The target was the transcription regulator AsnC/Lrp ligand binding domain-containing protein from Candidatus Bathyarchaeota.

Target sequence: MITAFILLTVKAGTDQKTIEKLRKYGEVKNVYEIYGAYDILARIEADSEEKIRKIQLDLEKDENVWSAQIVRVMSVWKKS

Starting antibody Fv, with heavy (HC) and light (LC) chains each numbered sequentially: VH: QVQLQQSGAELVRPGTSVKISCKASGYTTTNPHIGWVKQRPGHGLEWIGDIGPGKGRANYNEKFKGKATLTADTSSSTAYMQLSSLTSEDSAVYFCATVNRAFHYWGQGTTLTVSS VL: DIQMTQSSSSFSVSLGDRTTITCKASEDLRKGPAWFQQKPGNAPRLLISGLNNLQTGVPSRFSGSGSGKDYTLSITSLQTEDVATYYCQQSSSDTYTFGGGTKLEIK

All structures and outcomes were computed predictions, and nothing was measured in a lab.

## Trial 1: HC H33P/R57K, LC K31F

HC H33 rested against target W66, and HC R57 grazed target E63. LC K31 formed a salt bridge with target D15, hydrogen-bonded to the I34 backbone and lay against Y35. Predicted affinity rose, and the edited design became the baseline. HC P33 kept the W66 contact, HC K57 brushed E63 and W66, and LC F31 packed against E33 and Y35. An aromatic partner may have suited Y35, although no edit was isolated.

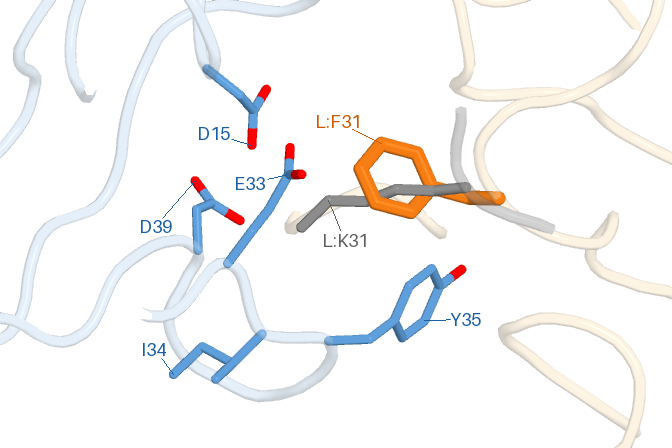
LC K31F near target D15, E33, I34 and Y35, with the old side chain gray, the new one orange and target residues blue. Dashes in these pictures mark polar contacts in a single prediction; the text counts only contacts that most of the models share.

## Trial 2: HC R101H, LC F31P/S93P

HC R101 paired with target D15 and D39, hydrogen-bonded to the I34 and D39 backbones and leaned on Y35. LC F31 touched target E33 and Y35, while LC S93 shared a backbone hydrogen bond with target G13. Predicted affinity fell sharply, and the edits were dropped. The complex could not be modelled reliably. Histidine probably lacked arginine's reach and charge, and the prolines may have distorted their loops.

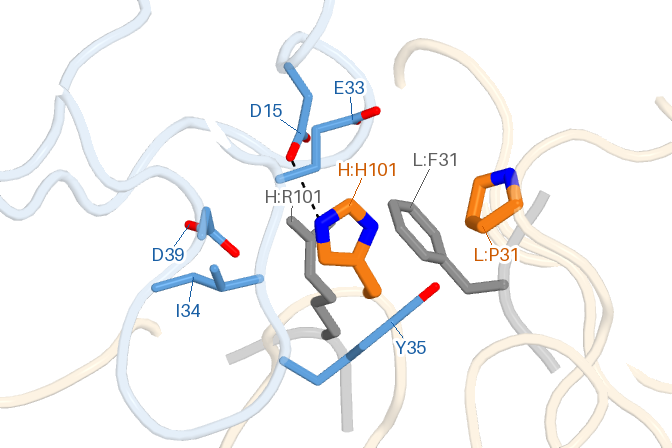
HC R101H and LC F31P with target D15, E33, Y35 and D39.

## Trial 3: HC D50L/R101K, LC F31L

HC D50 skimmed target W66, HC R101 engaged target D15 and D39, and LC F31 met target E33 and Y35. Predicted affinity held about level, so the baseline stayed. HC L50 packed against W66, HC K101 retained the salt bridges and reached target A12, and LC L31 only grazed Y35. Keeping a positive charge beside the aspartates likely helped.

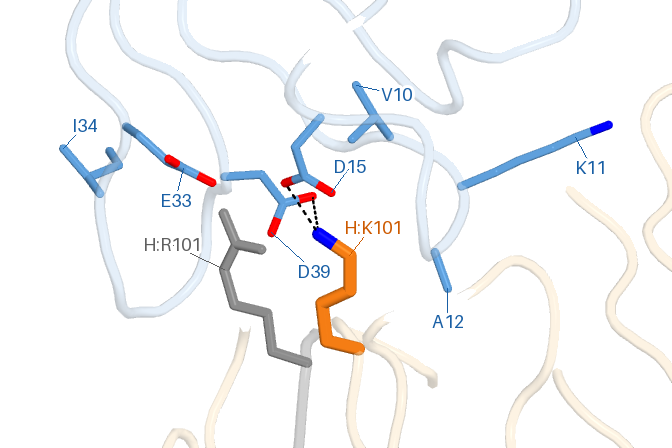
HC R101K with target A12, D15 and D39.

## Trial 4: LC S93G

LC S93, in CDR-L3, was hydrogen-bonded to target G13. The edit left predicted affinity essentially unchanged and was not kept. Glycine made the same backbone-to-backbone bond, suggesting that the serine side chain contributed little.

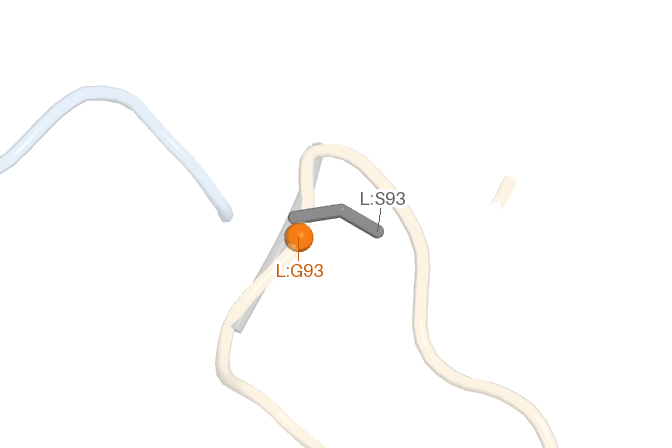
LC S93G, with no target residue near enough to draw.

## Trial 5: HC G52N/K57R/R101Y

HC G52 and K57 lightly touched target W66, with K57 also near E63, while HC R101 paired with the target aspartates. A large fall in predicted affinity left the baseline in place. No dependable binding geometry emerged. As in trial 2, losing the charge at HC 101 was a plausible cause, though the other edits could have contributed.

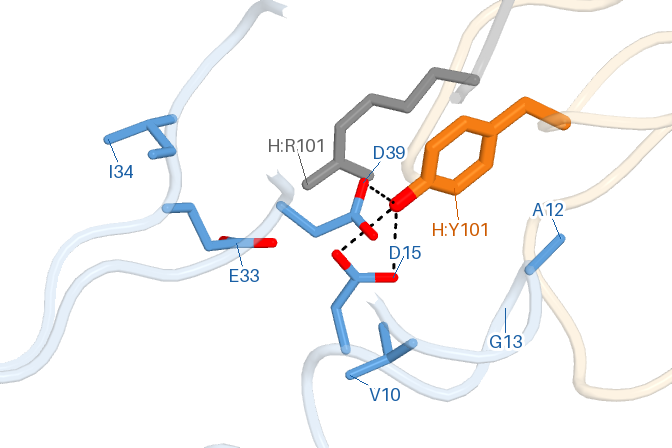
HC R101Y with target D15, I34 and D39.

## Trial 6: HC N100L, LC F31L/S91T

HC N100 brushed target T9, G36 and A37. LC F31 lay against target E33 and Y35, and LC S91 grazed Y35. Predicted affinity fell steeply, and the edits were discarded. The binder could not be placed with confidence. Since LC F31L had been tolerated in trial 3, the likelier causes were losing the polar amide at HC 100 or adding a branch at LC 91.

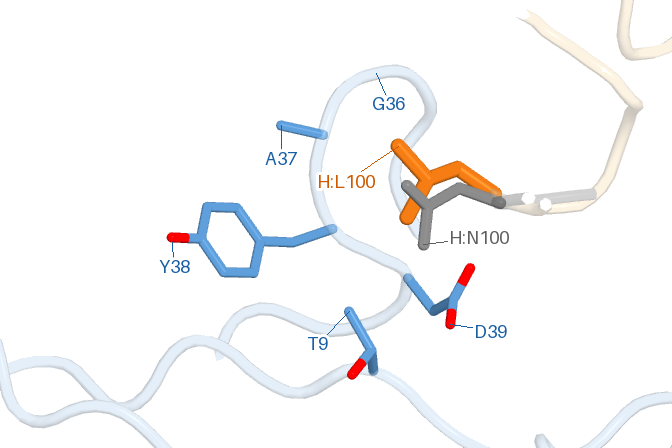
HC N100L with target T9, G36 and A37.

## Trial 7: HC P33W/N59Y, LC G50E

HC P33 and N59 both contacted target W66, and N59 also met target K11. The LC G50 backbone hydrogen-bonded to target Y35. Predicted affinity fell far below the baseline, which was retained. The model was too uncertain to show new contacts, but every edit enlarged a residue already touching the target, so crowding was a reasonable guess.

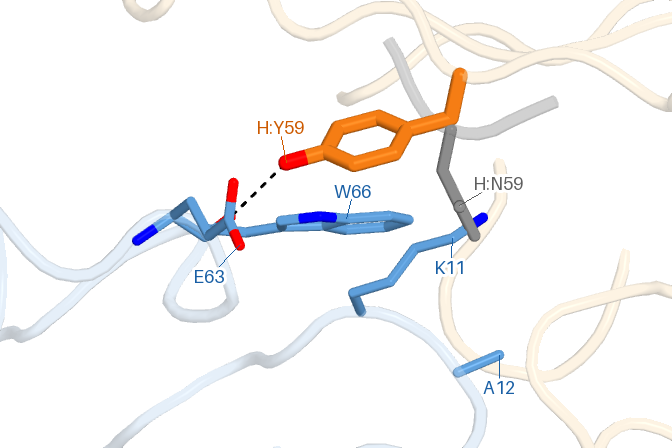
HC N59Y with target K11 and W66.

## Trial 8: LC N53I

LC N53, in CDR-L2, made only glancing contact with target Y35. Predicted affinity hardly moved, and the baseline stood. Isoleucine touched Y35 just as lightly, so this position was probably too peripheral for added hydrophobicity to matter.

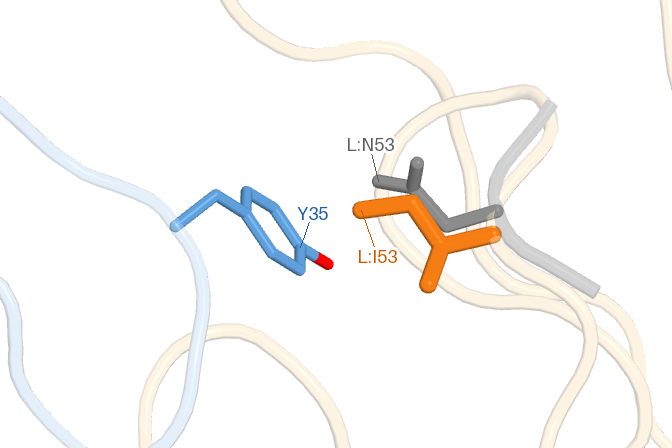
LC N53I beside target Y35.

## Trial 9: HC G52F, LC D94E/Y96R

HC G52 skimmed target W66, LC D94 brushed target A12 and G13, and LC Y96 rested on A12. Predicted affinity rose, and all three edits were carried forward. HC F52 packed against target W66 and S67, LC E94 against G13, and LC R96 against A12. The phenyl ring may have filled space left by glycine, but credit could not be divided. The gain came even though HC R101 lost its salt bridge to target D39.

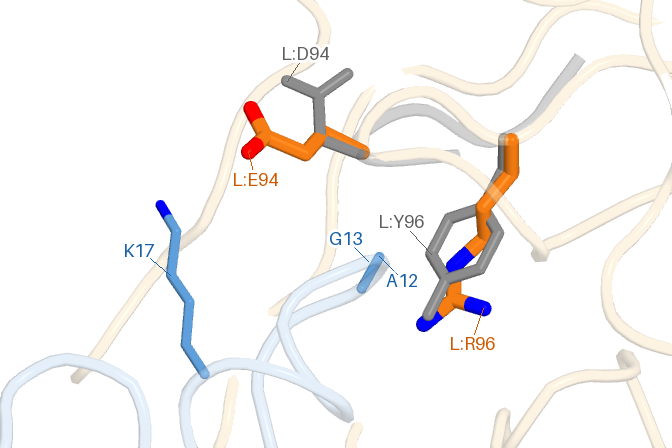
LC D94E/Y96R with target A12, G13 and K17.

## Trial 10: HC A58T

HC A58, in CDR-H2, had no consistent contact with the target. With threonine, predicted affinity rose, giving a new baseline. HC T58 itself merely grazed target W66. Elsewhere, HC K55 exchanged its W66 contacts for a salt bridge with target E60, and LC E94 paired with target K11 and packed against T14. The benefit was probably indirect, perhaps through a shift in how the loops sat.

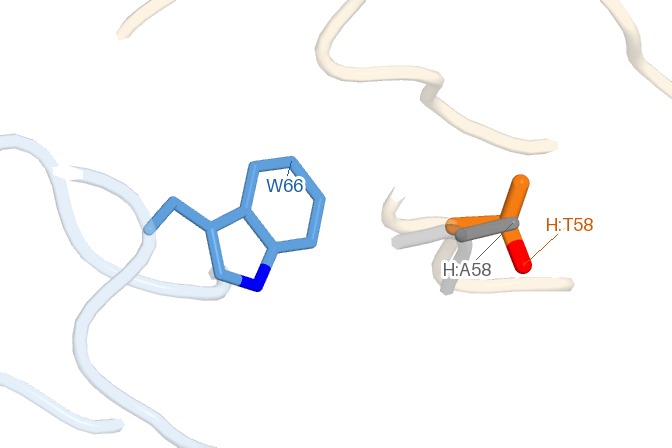
HC A58T beside target W66.

## Trial 11: HC P33R/K57R, LC R96Y

HC P33 lay against target T9 and W66, HC K57 met W66 and hydrogen-bonded to the target V65 backbone, and LC R96 touched target A12. Predicted affinity fell, so none was adopted. HC R33 kept W66, paired with target D39 and bonded to the V10 backbone. HC R57 bonded to the target E60 and D62 backbones, and LC Y96 still met A12. These contacts did not explain the fall, though losing the salt bridge between LC E94 and target K11 may have mattered.

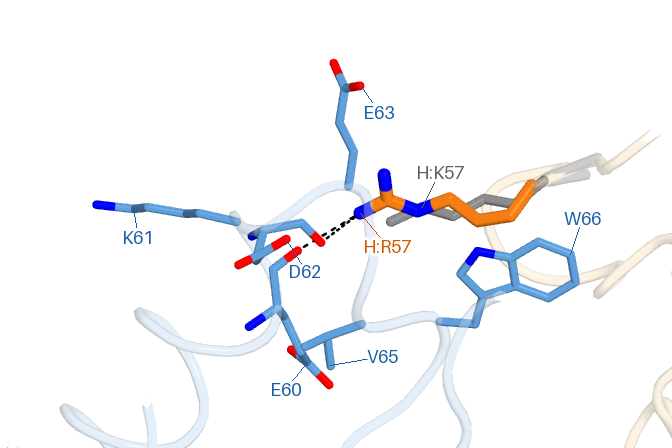
HC K57R with target E60, D62, V65 and W66.

## Trial 12: LC L51E/S91T/S92R

LC L51 lightly touched target Y35, while LC S91 and S92 skimmed target G13. The fall in predicted affinity was large, and the baseline remained. LC E51 and T91 made no stable target contact, and LC R92 only brushed G13. Such small changes explained little; the new charges or the branched threonine may have disturbed the loops.

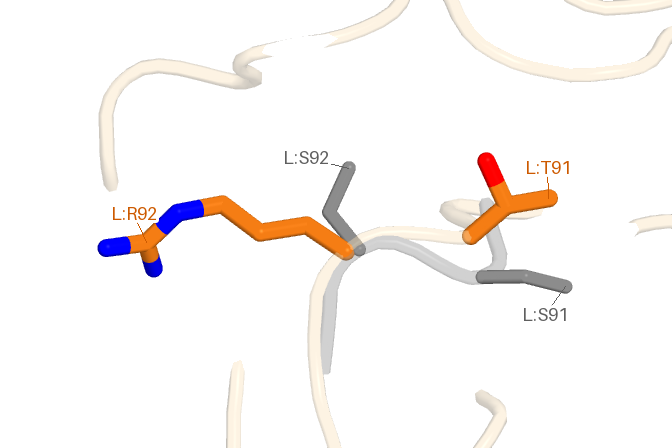
LC S91T/S92R, with no target residue near enough to draw.

## Trial 13: HC I51V/N59F, LC S91T

HC I51 grazed target W66, HC N59 sat against target K11 and W66, and LC S91 brushed target G13. Predicted affinity fell heavily, and the edits were set aside. HC V51 lost its contact, HC F59 kept the same partners, and LC T91 skimmed target A12 and G13. Packing was lost between HC P33 and target T9, and between LC R96 and A12. Both LC S91T and an aromatic at HC 59 had accompanied earlier large falls, so either could have been responsible.

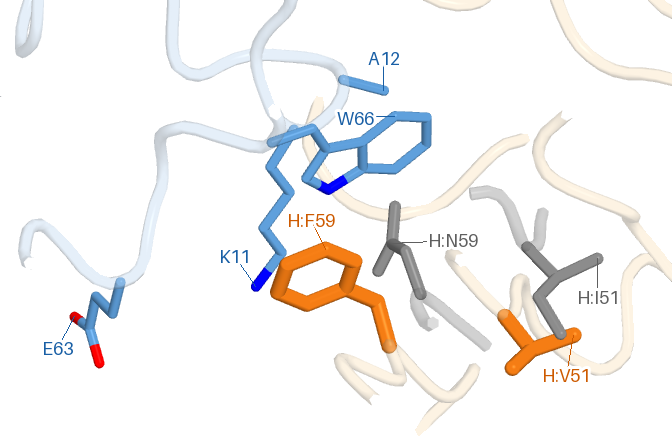
HC I51V/N59F with target K11 and W66.

## Trial 14: HC P32Y/K55N

HC P32 made no lasting target contact, and HC K55 formed a salt bridge with target E60. Predicted affinity rose, and both edits joined the baseline. HC Y32 packed against target A37, while HC N55 hydrogen-bonded to the target W66 backbone. Together these apparently outweighed the lost salt bridge.

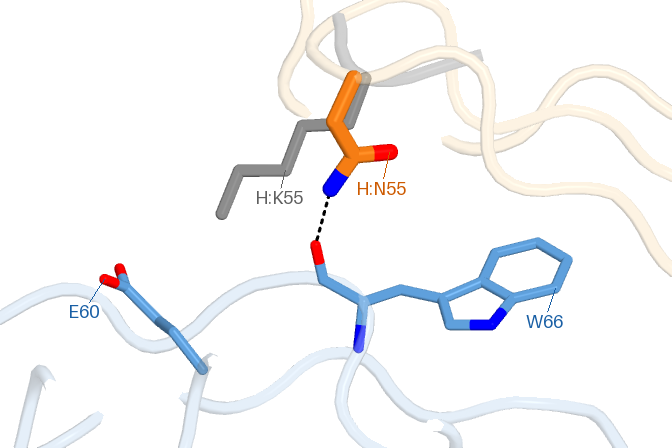
HC K55N with target E60 and W66.

## Trial 15: HC N55H, LC E94D

HC N55 bonded to the target W66 backbone, while LC E94 paired with target K11 and K17 and rested on T14. Predicted affinity fell, leaving the baseline unchanged. HC H55 preserved the hydrogen bond, but LC D94 only grazed target A12 and G13, and LC R96 lost its packing against A12. Aspartate, one methylene shorter, probably could not reach the lysines.

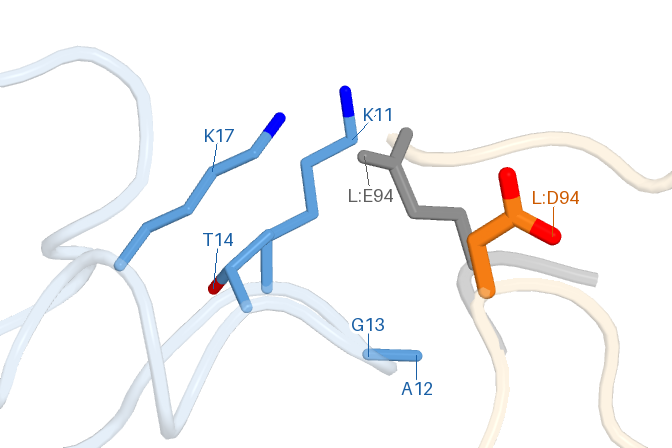
LC E94D with target K11, T14 and K17.

## What the predictions favored

The best design came from trial 14, with predicted affinity far above the start and a confidently modelled interface. It carried HC P32Y/H33P/G52F/K55N/R57K/A58T and LC K31F/D94E/Y96R.

Final design: VH: QVQLQQSGAELVRPGTSVKISCKASGYTTTNYPIGWVKQRPGHGLEWIGDIFPGNGKTNYNEKFKGKATLTADTSSSTAYMQLSSLTSEDSAVYFCATVNRAFHYWGQGTTLTVSS VL: DIQMTQSSSSFSVSLGDRTTITCKASEDLRFGPAWFQQKPGNAPRLLISGLNNLQTGVPSRFSGSGSGKDYTLSITSLQTEDVATYYCQQSSSETRTFGGGTKLEIK

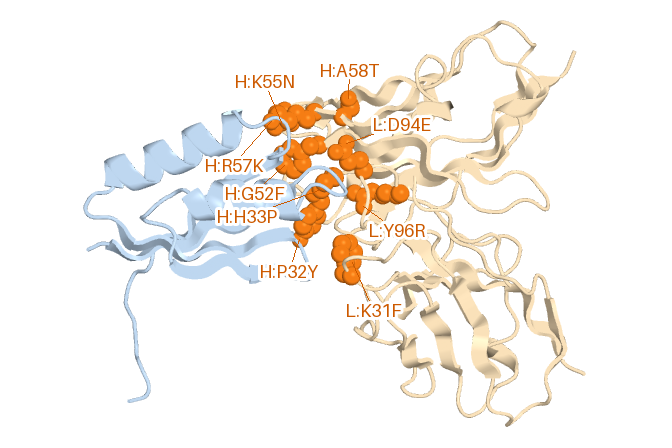
The final complex, with the target pale blue, the binder pale orange and side chains that differ from the start as orange spheres.

The predictions favored surrounding target W66 with a compact HC P33, an aromatic HC F52, and HC D50, K57 and N59. Polar HC N55 and K57 bonded to the nearby target backbone, while HC T58, the only edit to raise predicted affinity alone, seemed to help indirectly. Target A37 was met by aromatic HC Y32 and polar HC N100.

They also favored long, complementary charged side chains: HC R101 near target D15 and D39, LC R30 opposite target E33, and LC E94 reaching target K11 and K17. LC R96 supplied packing against target A12.

The predictions argued against removing the positive charge at HC 101, shortening LC E94, and placing bulky residues at HC 33, aromatics at HC 59 or threonine at LC 91. Each of these cautions was an inference from combined edits.